Target, a peptidase M10 metallopeptidase domain-containing protein from Thermobaculum terrenum: MIYLNYTRYGGAVSHADSTWSSLGKVNIYPKPSNSSNWNLTINEYNQNDGLCGKYALGEIKLNVYYFANYNDWNRKSCVSHEFGHALGIGDHDEEYNCIALLYKVVGCFISPQSHDKKDYYDRWQ

Starting binder, a minibinder of 63 residues: QTMLDQLMDAYNEKKRAEPGKSNRTIAKEVVDAFIRQGKITKAEGKDYFAEIVDIAKNRKKIQ

Predicted starting complex, target first:
């Protein structure tokens, strides 16, 4: 997974890269300057919509409306969650209340938990 | 695992067990327990309490 980060949140993006890369099945790295190959873009948007971020069709959008006032934990949590979506992992609903990174509410974790790793390895044998 | 990771694990577990308690009450109980166990100092506990409360306050949905 080769990404272009157009956001001011490079620290959180680097953390998300590191924590998912450590699982060892998918190589994740920023696009080299001399390459025209990428499959993920990371962009900003600014809306009071109740969402810290979203993923669709090879694009992560990070919400500056909330990120501007986040501490590093919540920034890392949101970006790491969206990287999970970019890796093909779905959200979990209310029965997964703060036990997985891919729970639908930000801030529980900043790295994949047991269930997120299971979903990752099921996806990327 | 960082000390904040351990504190947040404990916070999340306690919040699930006692959802009727306020975020500030849960954060205080978790931080006080870590101080009592010698894992953090009282001064560190003050900073961690503020950080945990800020994390919990700013939780938003993700898509």
């Amino acid at each position: 997974m080769i990404y272009l980060n157009y956001t001011r949140y490079g620290g959180a993006v680097s953390h998300a890269d590191s924590t998912w890369s450590s699982l060892g099945k998918v190589n994740i790295y920023p696009k080299p300057s001399n390459s025209s190959n990428w499959n993920l873009t990371i962009n900003e948007y600014n809306q009071n919509d109740g969402l810290c971020g979203k993923y669709a069709l090879g694009e992560i959008k990070l919400n500056v409306y909330y990120f501007a006032n986040y501490n590093d934990w919540n920034r890392k949590s949101c970006v790491s969650h969206e990287f999970g979506h970019a890796l093909g992992i779905g959200d979990h609903d209310e029965e997964y209340n703060c036990i997985a990174l891919l729970y639908k509410v930000v801030g529980c974790f900043i790295s994949p938990q047991s269930h997120d790793k299971k979903d990752y390895y099921d996806r990327w044998q | 695992q960082t000390m904040l990771d351990q504190l947040m694990d404990a916070y999340n577990e306690k919040k699930r067990a006692e959802p009727g308690k306020s975020n500030r009450t849960i954060a205080k109980e978790v931080v006080d327990a870590f101080i009592r166990q010698g894992k953090i100092t009282k001064a560190e506990g003050k900073d961690y309490f503020a950080e945990i409360v800020d994390i919990a306050k700013n939780r938003k949905k993700i898509q």

The site runs from an exposed helical patch around the target's Trp73 to a cleft lined by its Cys52, His81, Glu82, Val105 and Val106. The binder's first and third helices meet at Trp73, while its C-terminal tail threads through the cleft, making backbone hydrogen bonds to either side. All structures and changes in binding described here are computed, and none has been measured.

Each trial is compared with the working design, the best so far, which is initially the starting binder.

## Trial 1: position 59

Glutamate in place of the binder's Arg59 is predicted to destabilize the complex severely. The arginine, in the tail, lies against the target's Val105, Gly107 and Cys108 and hydrogen-bonds to the Gly107 backbone. The variant cannot be placed reliably, but a carboxylate plausibly sits poorly among nonpolar groups and backbone oxygens.

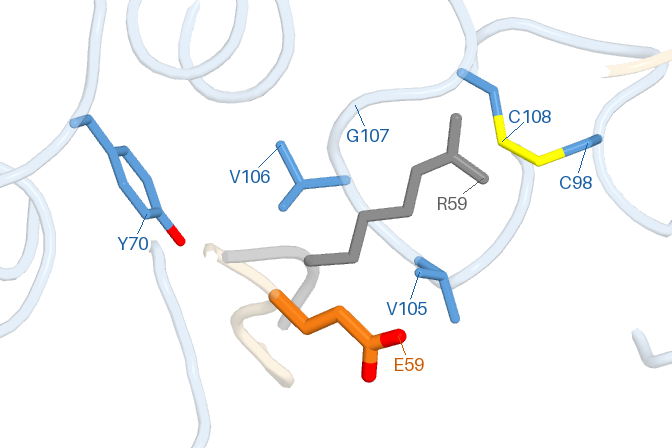
Glutamate (orange) in place of Arg59 (gray), laid onto the earlier design's pose, with target residues including Val105, Gly107 and Cys108 in blue. The close-ups each come from a single predicted structure, whose polar contacts are dashed; some don't hold up in repeat predictions, and the text doesn't count them.

## Trial 2: position 4

With phenylalanine in place of Leu4, the complex is predicted to be less stable. The leucine, on the binder's first helix, rests against the target's Trp73. Aromatic rings often pair well, but this one may be too broad for the space; the variant's position is too uncertain to tell.

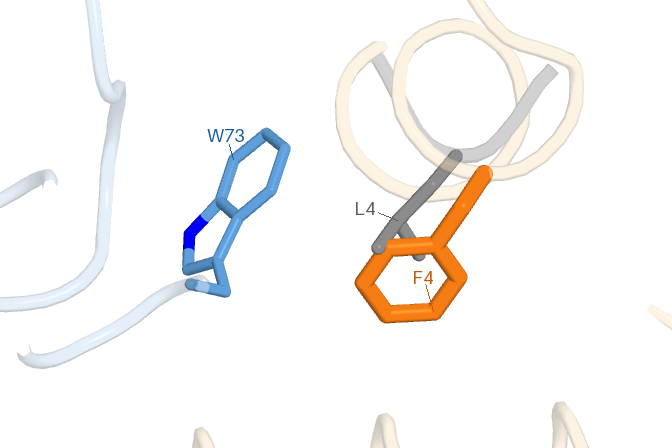
Phenylalanine in place of Leu4, beside the target's Trp73.

## Trial 3: position 59

Leucine in place of the binder's Arg59 is predicted to destabilize the complex. Leucine can cover nonpolar surface but cannot donate the arginine's hydrogen bond to the target's Gly107. That loss may matter in this particular design, although no dependable model of the variant confirms it.

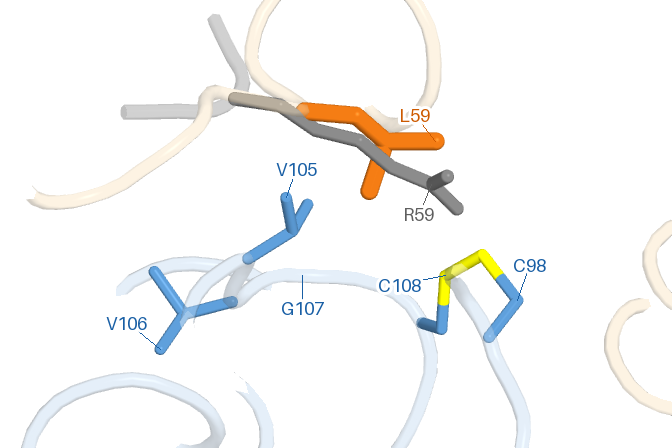
Leucine in place of Arg59, near the target's Val105, Gly107 and Cys108.

## Trial 4: position 16

Putting lysine in place of Arg16, on the binder's first helix, is predicted to destabilize the complex. The arginine touches the target's Asn97 and Ile99 and hydrogen-bonds to the backbone of Cys98. Lysine's contacts are unresolved, but since it keeps the charge, the reach and flat shape of arginine's guanidinium group are probably what count.

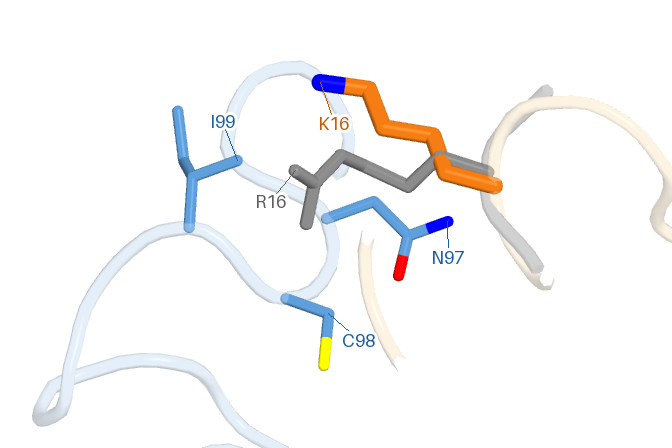
Lysine in place of Arg16, with the target's Asn97, Cys98 and Ile99.

## Trial 5: position 51

Destabilization is predicted for lysine in place of Glu51, on the binder's third helix. The glutamate only grazes the target's Asn71, and the variant has no well-defined placement, so the contacts do not explain the cost of reversing this charge.

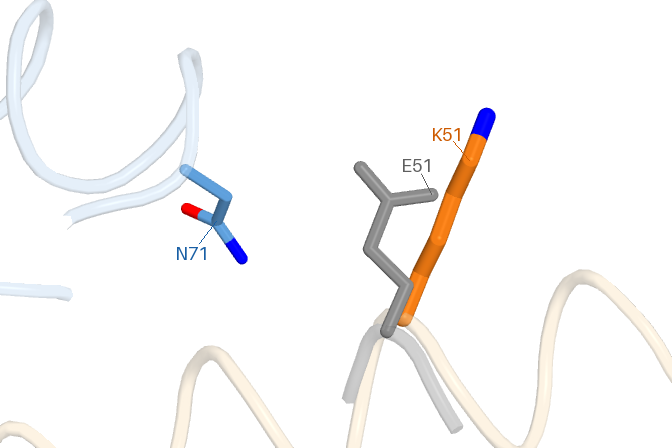
Lysine in place of Glu51, near the target's Asn71.

## Trial 6: position 62

Tyrosine in place of the binder's Ile62 is predicted to destabilize the complex. The isoleucine nestles among the target's Cys52, His81, Glu82, Val105 and Val106, with its backbone bonded to that of Lys104. The variant's fit is uncertain, but a long, rigid ring seems likely to crowd this pocket and disturb the backbone pairing.

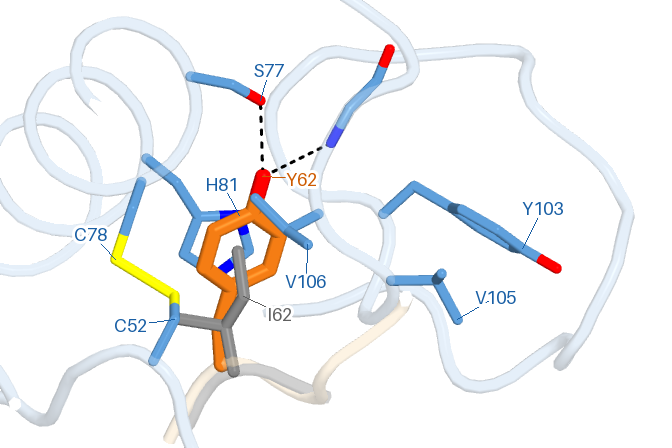
Tyrosine in place of Ile62, among target residues including Cys52, His81, Val105 and Val106.

## Trial 7: position 58

A large loss of stability is predicted for isoleucine in place of Asn58. Just past the binder's third helix, the asparagine leans on the target's Tyr70 and hydrogen-bonds to it through its own backbone. Asparagine tolerates turn geometries that β-branched isoleucine resists, so the tail may be misdirected, though no trustworthy model shows this.

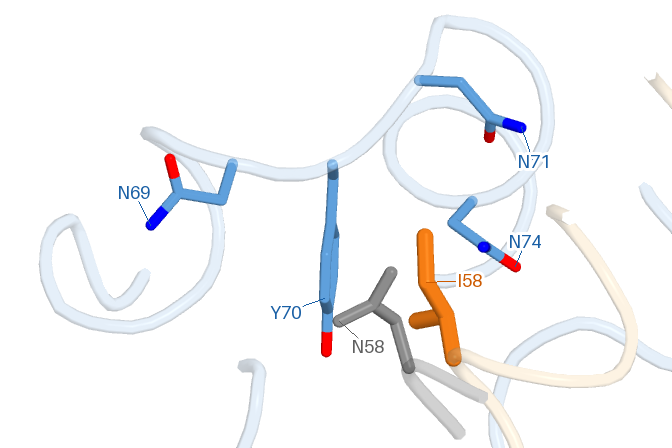
Isoleucine in place of Asn58, near the target's Tyr70, Asn71 and Asn74.

## Trial 8: position 16

Tyrosine in place of the binder's Arg16 is predicted to make the complex less stable. Its contacts cannot be assigned, but a stiff ring may struggle to reproduce the arginine's bond to the target's Cys98 backbone. Together with the lysine trial, this suggests that neither charge nor a flat group is enough alone.

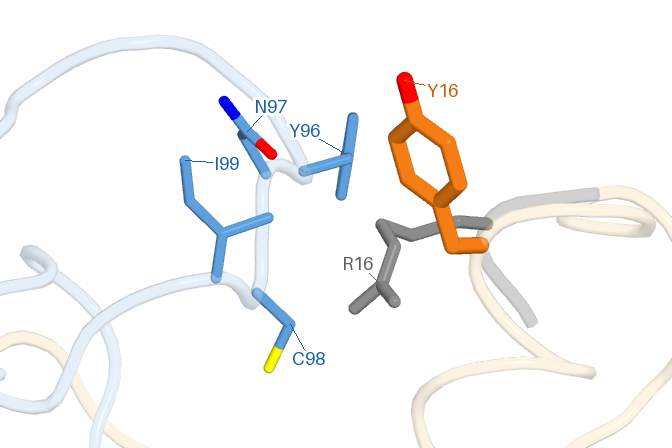
Tyrosine in place of Arg16, with the target's Tyr96, Asn97, Cys98 and Ile99.

## Trial 9: position 55

Phenylalanine in place of Ile55, on the binder's third helix, is predicted to destabilize the complex greatly. The isoleucine fits against the target's Trp73 and Gly107, and its backbone accepts a hydrogen bond from Asn74. The variant settles into no clear arrangement; a larger side chain may hold the helix too far from the surface.

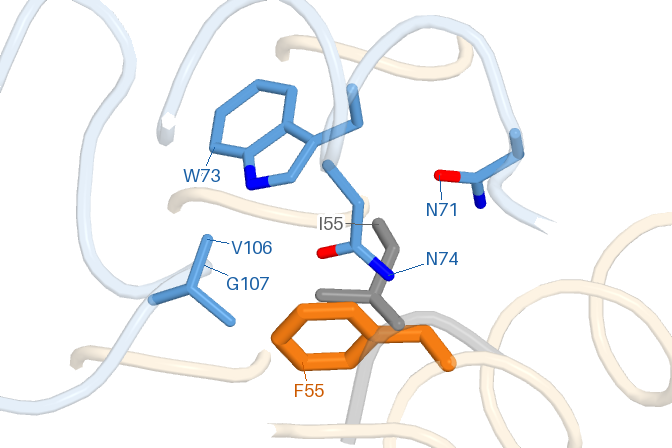
Phenylalanine in place of Ile55, near the target's Trp73, Asn74 and Gly107.

## Trial 10: position 5

Glutamate in place of Asp5, on the binder's first helix, is predicted to stabilize the complex. The aspartate touches only the target's Trp73, whereas glutamate keeps that contact and also reaches Ile110. With the charge unchanged, the gain probably comes from the extra methylene, perhaps helped by glutamate's greater preference for helices. The substitution joins the working design.

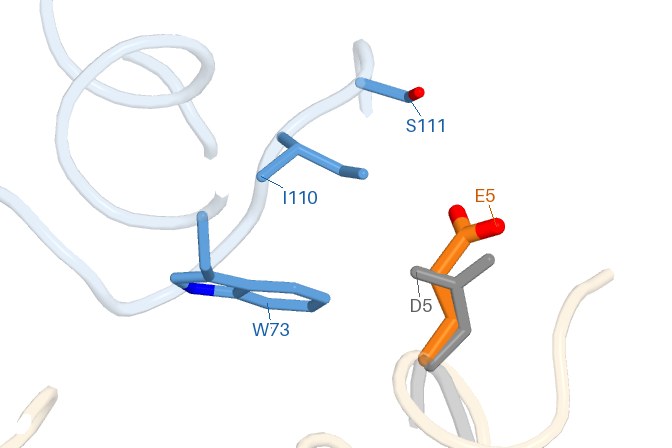
Glutamate in place of Asp5, with the target's Trp73, Ile110 and Ser111.

## Trial 11: position 55

For tyrosine in place of the binder's Ile55, the prediction is strong destabilization. No reliable model shows what becomes of the isoleucine's contacts with the target's Trp73, Gly107 and Asn74. Since phenylalanine fares similarly, the bulk of the ring is a likelier cause than the hydroxyl.

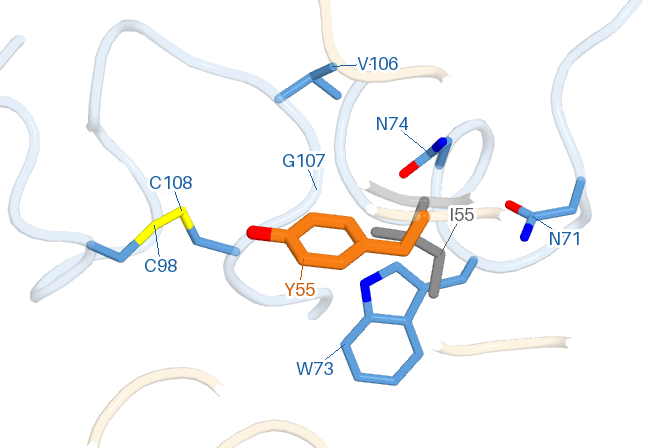
Tyrosine in place of Ile55, among target residues including Trp73, Asn74 and Gly107.

## Trial 12: position 9

Serine in place of Asp9, on the binder's first helix, is predicted to leave stability essentially unchanged. The aspartate merely brushes the target's Phe109, and the serine makes no lasting contact, so little seems to be at stake here. The working design keeps Asp9.

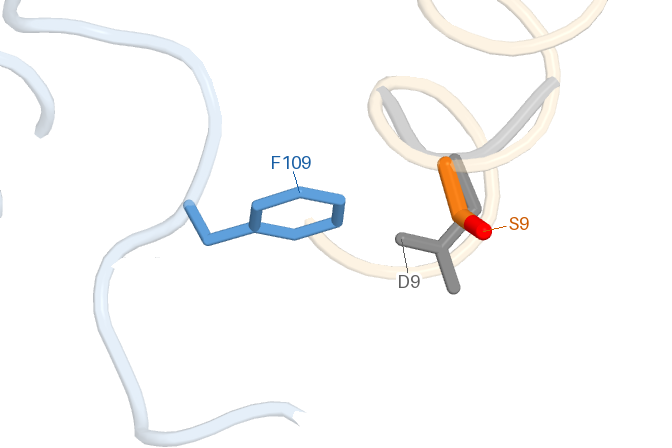
Serine in place of Asp9, near the target's Phe109.

## Trial 13: position 12

Threonine in place of Asn12, also on the binder's first helix, is predicted to destabilize the complex. The asparagine lies against the target's Cys98 and hydrogen-bonds to the backbone of Cys108. Threonine is polar too, but its hydroxyl may fall short of that partner; its actual position remains unclear.

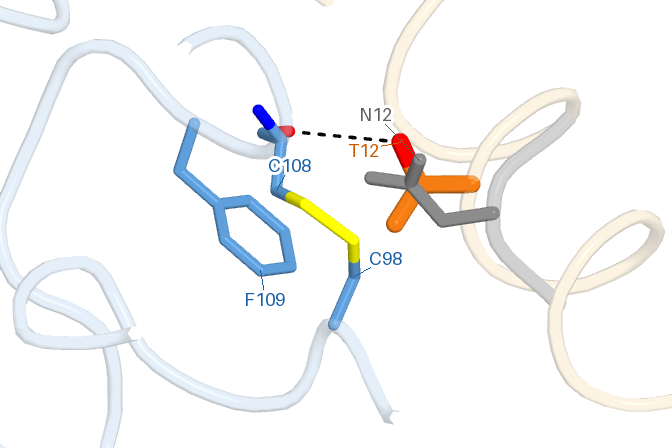
Threonine in place of Asn12, with the target's Cys98, Cys108 and Phe109.

## Trial 14: position 51

With tyrosine in place of the binder's Glu51, the complex is predicted to be more stable. Where glutamate hardly meets the target's Asn71, tyrosine lies against both Asn71 and Trp73 and hydrogen-bonds to the backbone of Asp72 and Trp73. The ring appears to supply packing while holding its hydroxyl at the start of the target helix, where backbone NH groups lack partners. Tyr51 is carried forward.

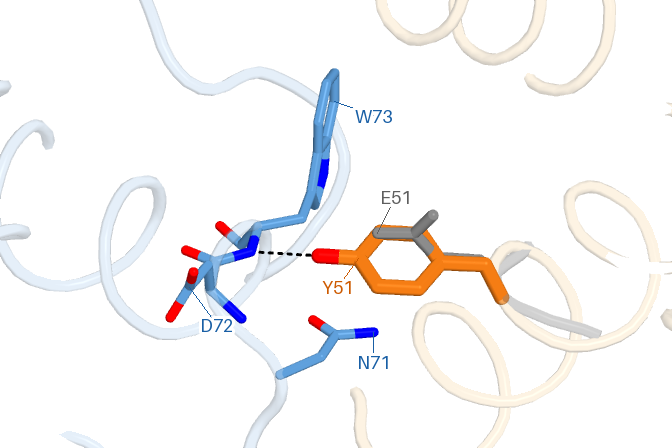
Tyrosine in place of Glu51, with the target's Asn71, Asp72 and Trp73.

## Trial 15: position 59

Isoleucine in place of the binder's Arg59 is predicted to have no appreciable effect on stability. In the current working design the arginine touches only the target's Val105, having no bond to Gly107 left to lose, which may explain why isoleucine is tolerated when leucine earlier is not. Isoleucine contacts the target's Gly107 and Cys108 instead, but the binder's Tyr51 loses its backbone partners and its contact with Trp73. These changes may offset each other, and Arg59 stays.

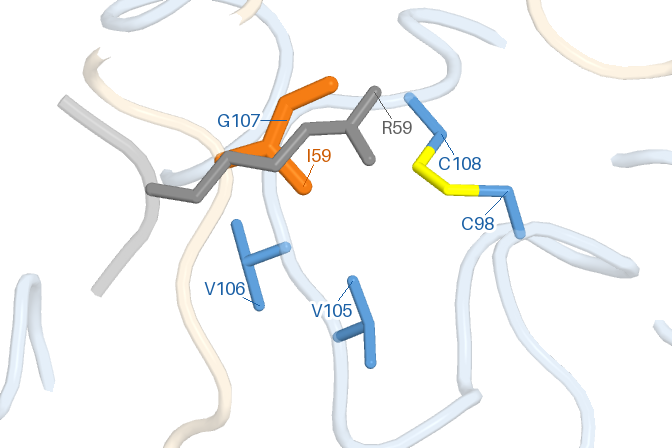
Isoleucine in place of Arg59, near the target's Val105, Gly107 and Cys108.

## Trial 16: position 51

Histidine in place of the binder's Tyr51 is predicted to destabilize the complex sharply. The shorter ring only skims the target's Asn71, giving up the packing against Trp73 and the bonds to the Asp72 and Trp73 backbone. Elsewhere, the binder's Arg59 regains its Gly107 bond and Cys108 contact, and its Ile62 touches the target's Lys104, evidently without compensating. Tyrosine's length and hydroxyl seem to matter more than aromatic character alone.

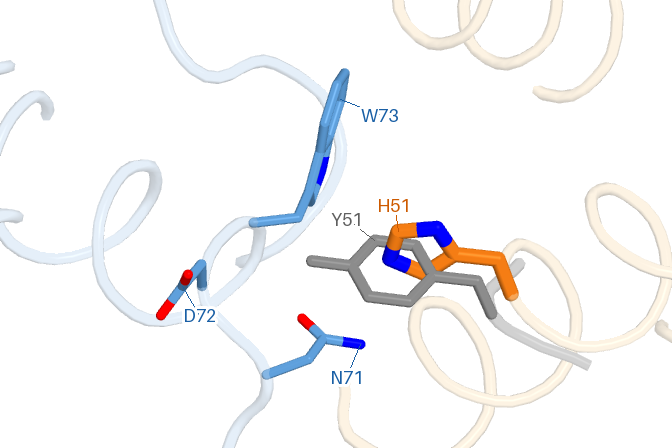
Histidine in place of Tyr51, with the target's Asn71, Asp72 and Trp73.

## Trial 17: position 60

Glutamine in place of Lys60, in the binder's tail, is predicted to stabilize the complex greatly. The lysine touches the target's Gly50 and Tyr66 and pairs backbone to backbone with Val106. Glutamine preserves all this, adds contact with Cys52 and Tyr70, and hydrogen-bonds to Tyr70. A neutral amide is probably easier to bury here than a charged amine. Although the binder's Arg59 slips away from the target's Val105, Gln60 enters the working design.

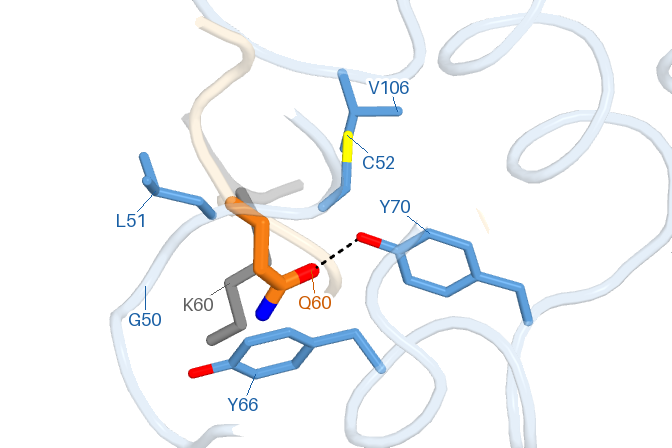
Glutamine in place of Lys60, among target residues including Cys52, Tyr66, Tyr70 and Val106.

## What the target favors

The best design combines Glu5, Tyr51 and Gln60. Its modelled interface is well defined, and it is predicted to form a far more stable complex than the starting binder.

Final sequence: QTMLEQLMDAYNEKKRAEPGKSNRTIAKEVVDAFIRQGKITKAEGKDYFAYIVDIAKNRQKIQ

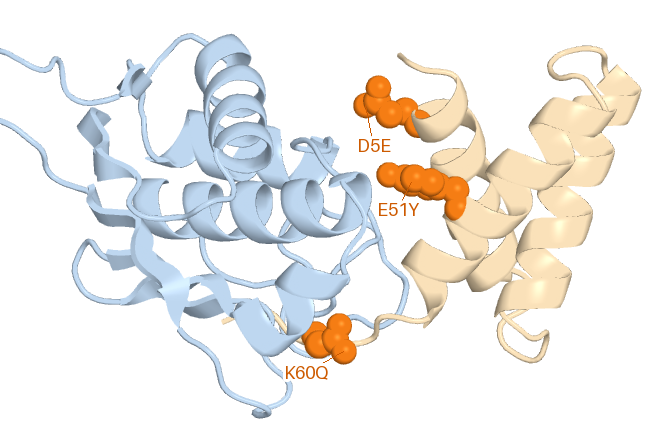
The final complex, with the target in pale blue, the binder in pale orange and the side chains that differ from the start as orange spheres.

Around the target's Trp73, the predictions favor a close-fitting cover from the binder's Leu4, Met8 and Ile55, extended by a glutamate at position 5 that reaches the target's Ile110 and a tyrosine at 51 that bonds to exposed backbone. On the neighboring loops, they favor the binder's Asn12 and Arg16, whose polar ends meet the backbone of the target's Cys108 and Cys98.

In the cleft, they favor a tail held by backbone pairing from binder positions 60 to 63, with asparagine at 58, a neutral amide at 60 beside the target's Tyr70, and a compact isoleucine at 62. Binder position 9 contributes little, and the role of 59 depends on the rest of the design.

The predictions argue against aromatic rings at binder positions 4, 16, 55 and 62, β-branched residues at 12 and 58, lysine at 16 or 51, histidine at 51, and a negative charge at 59.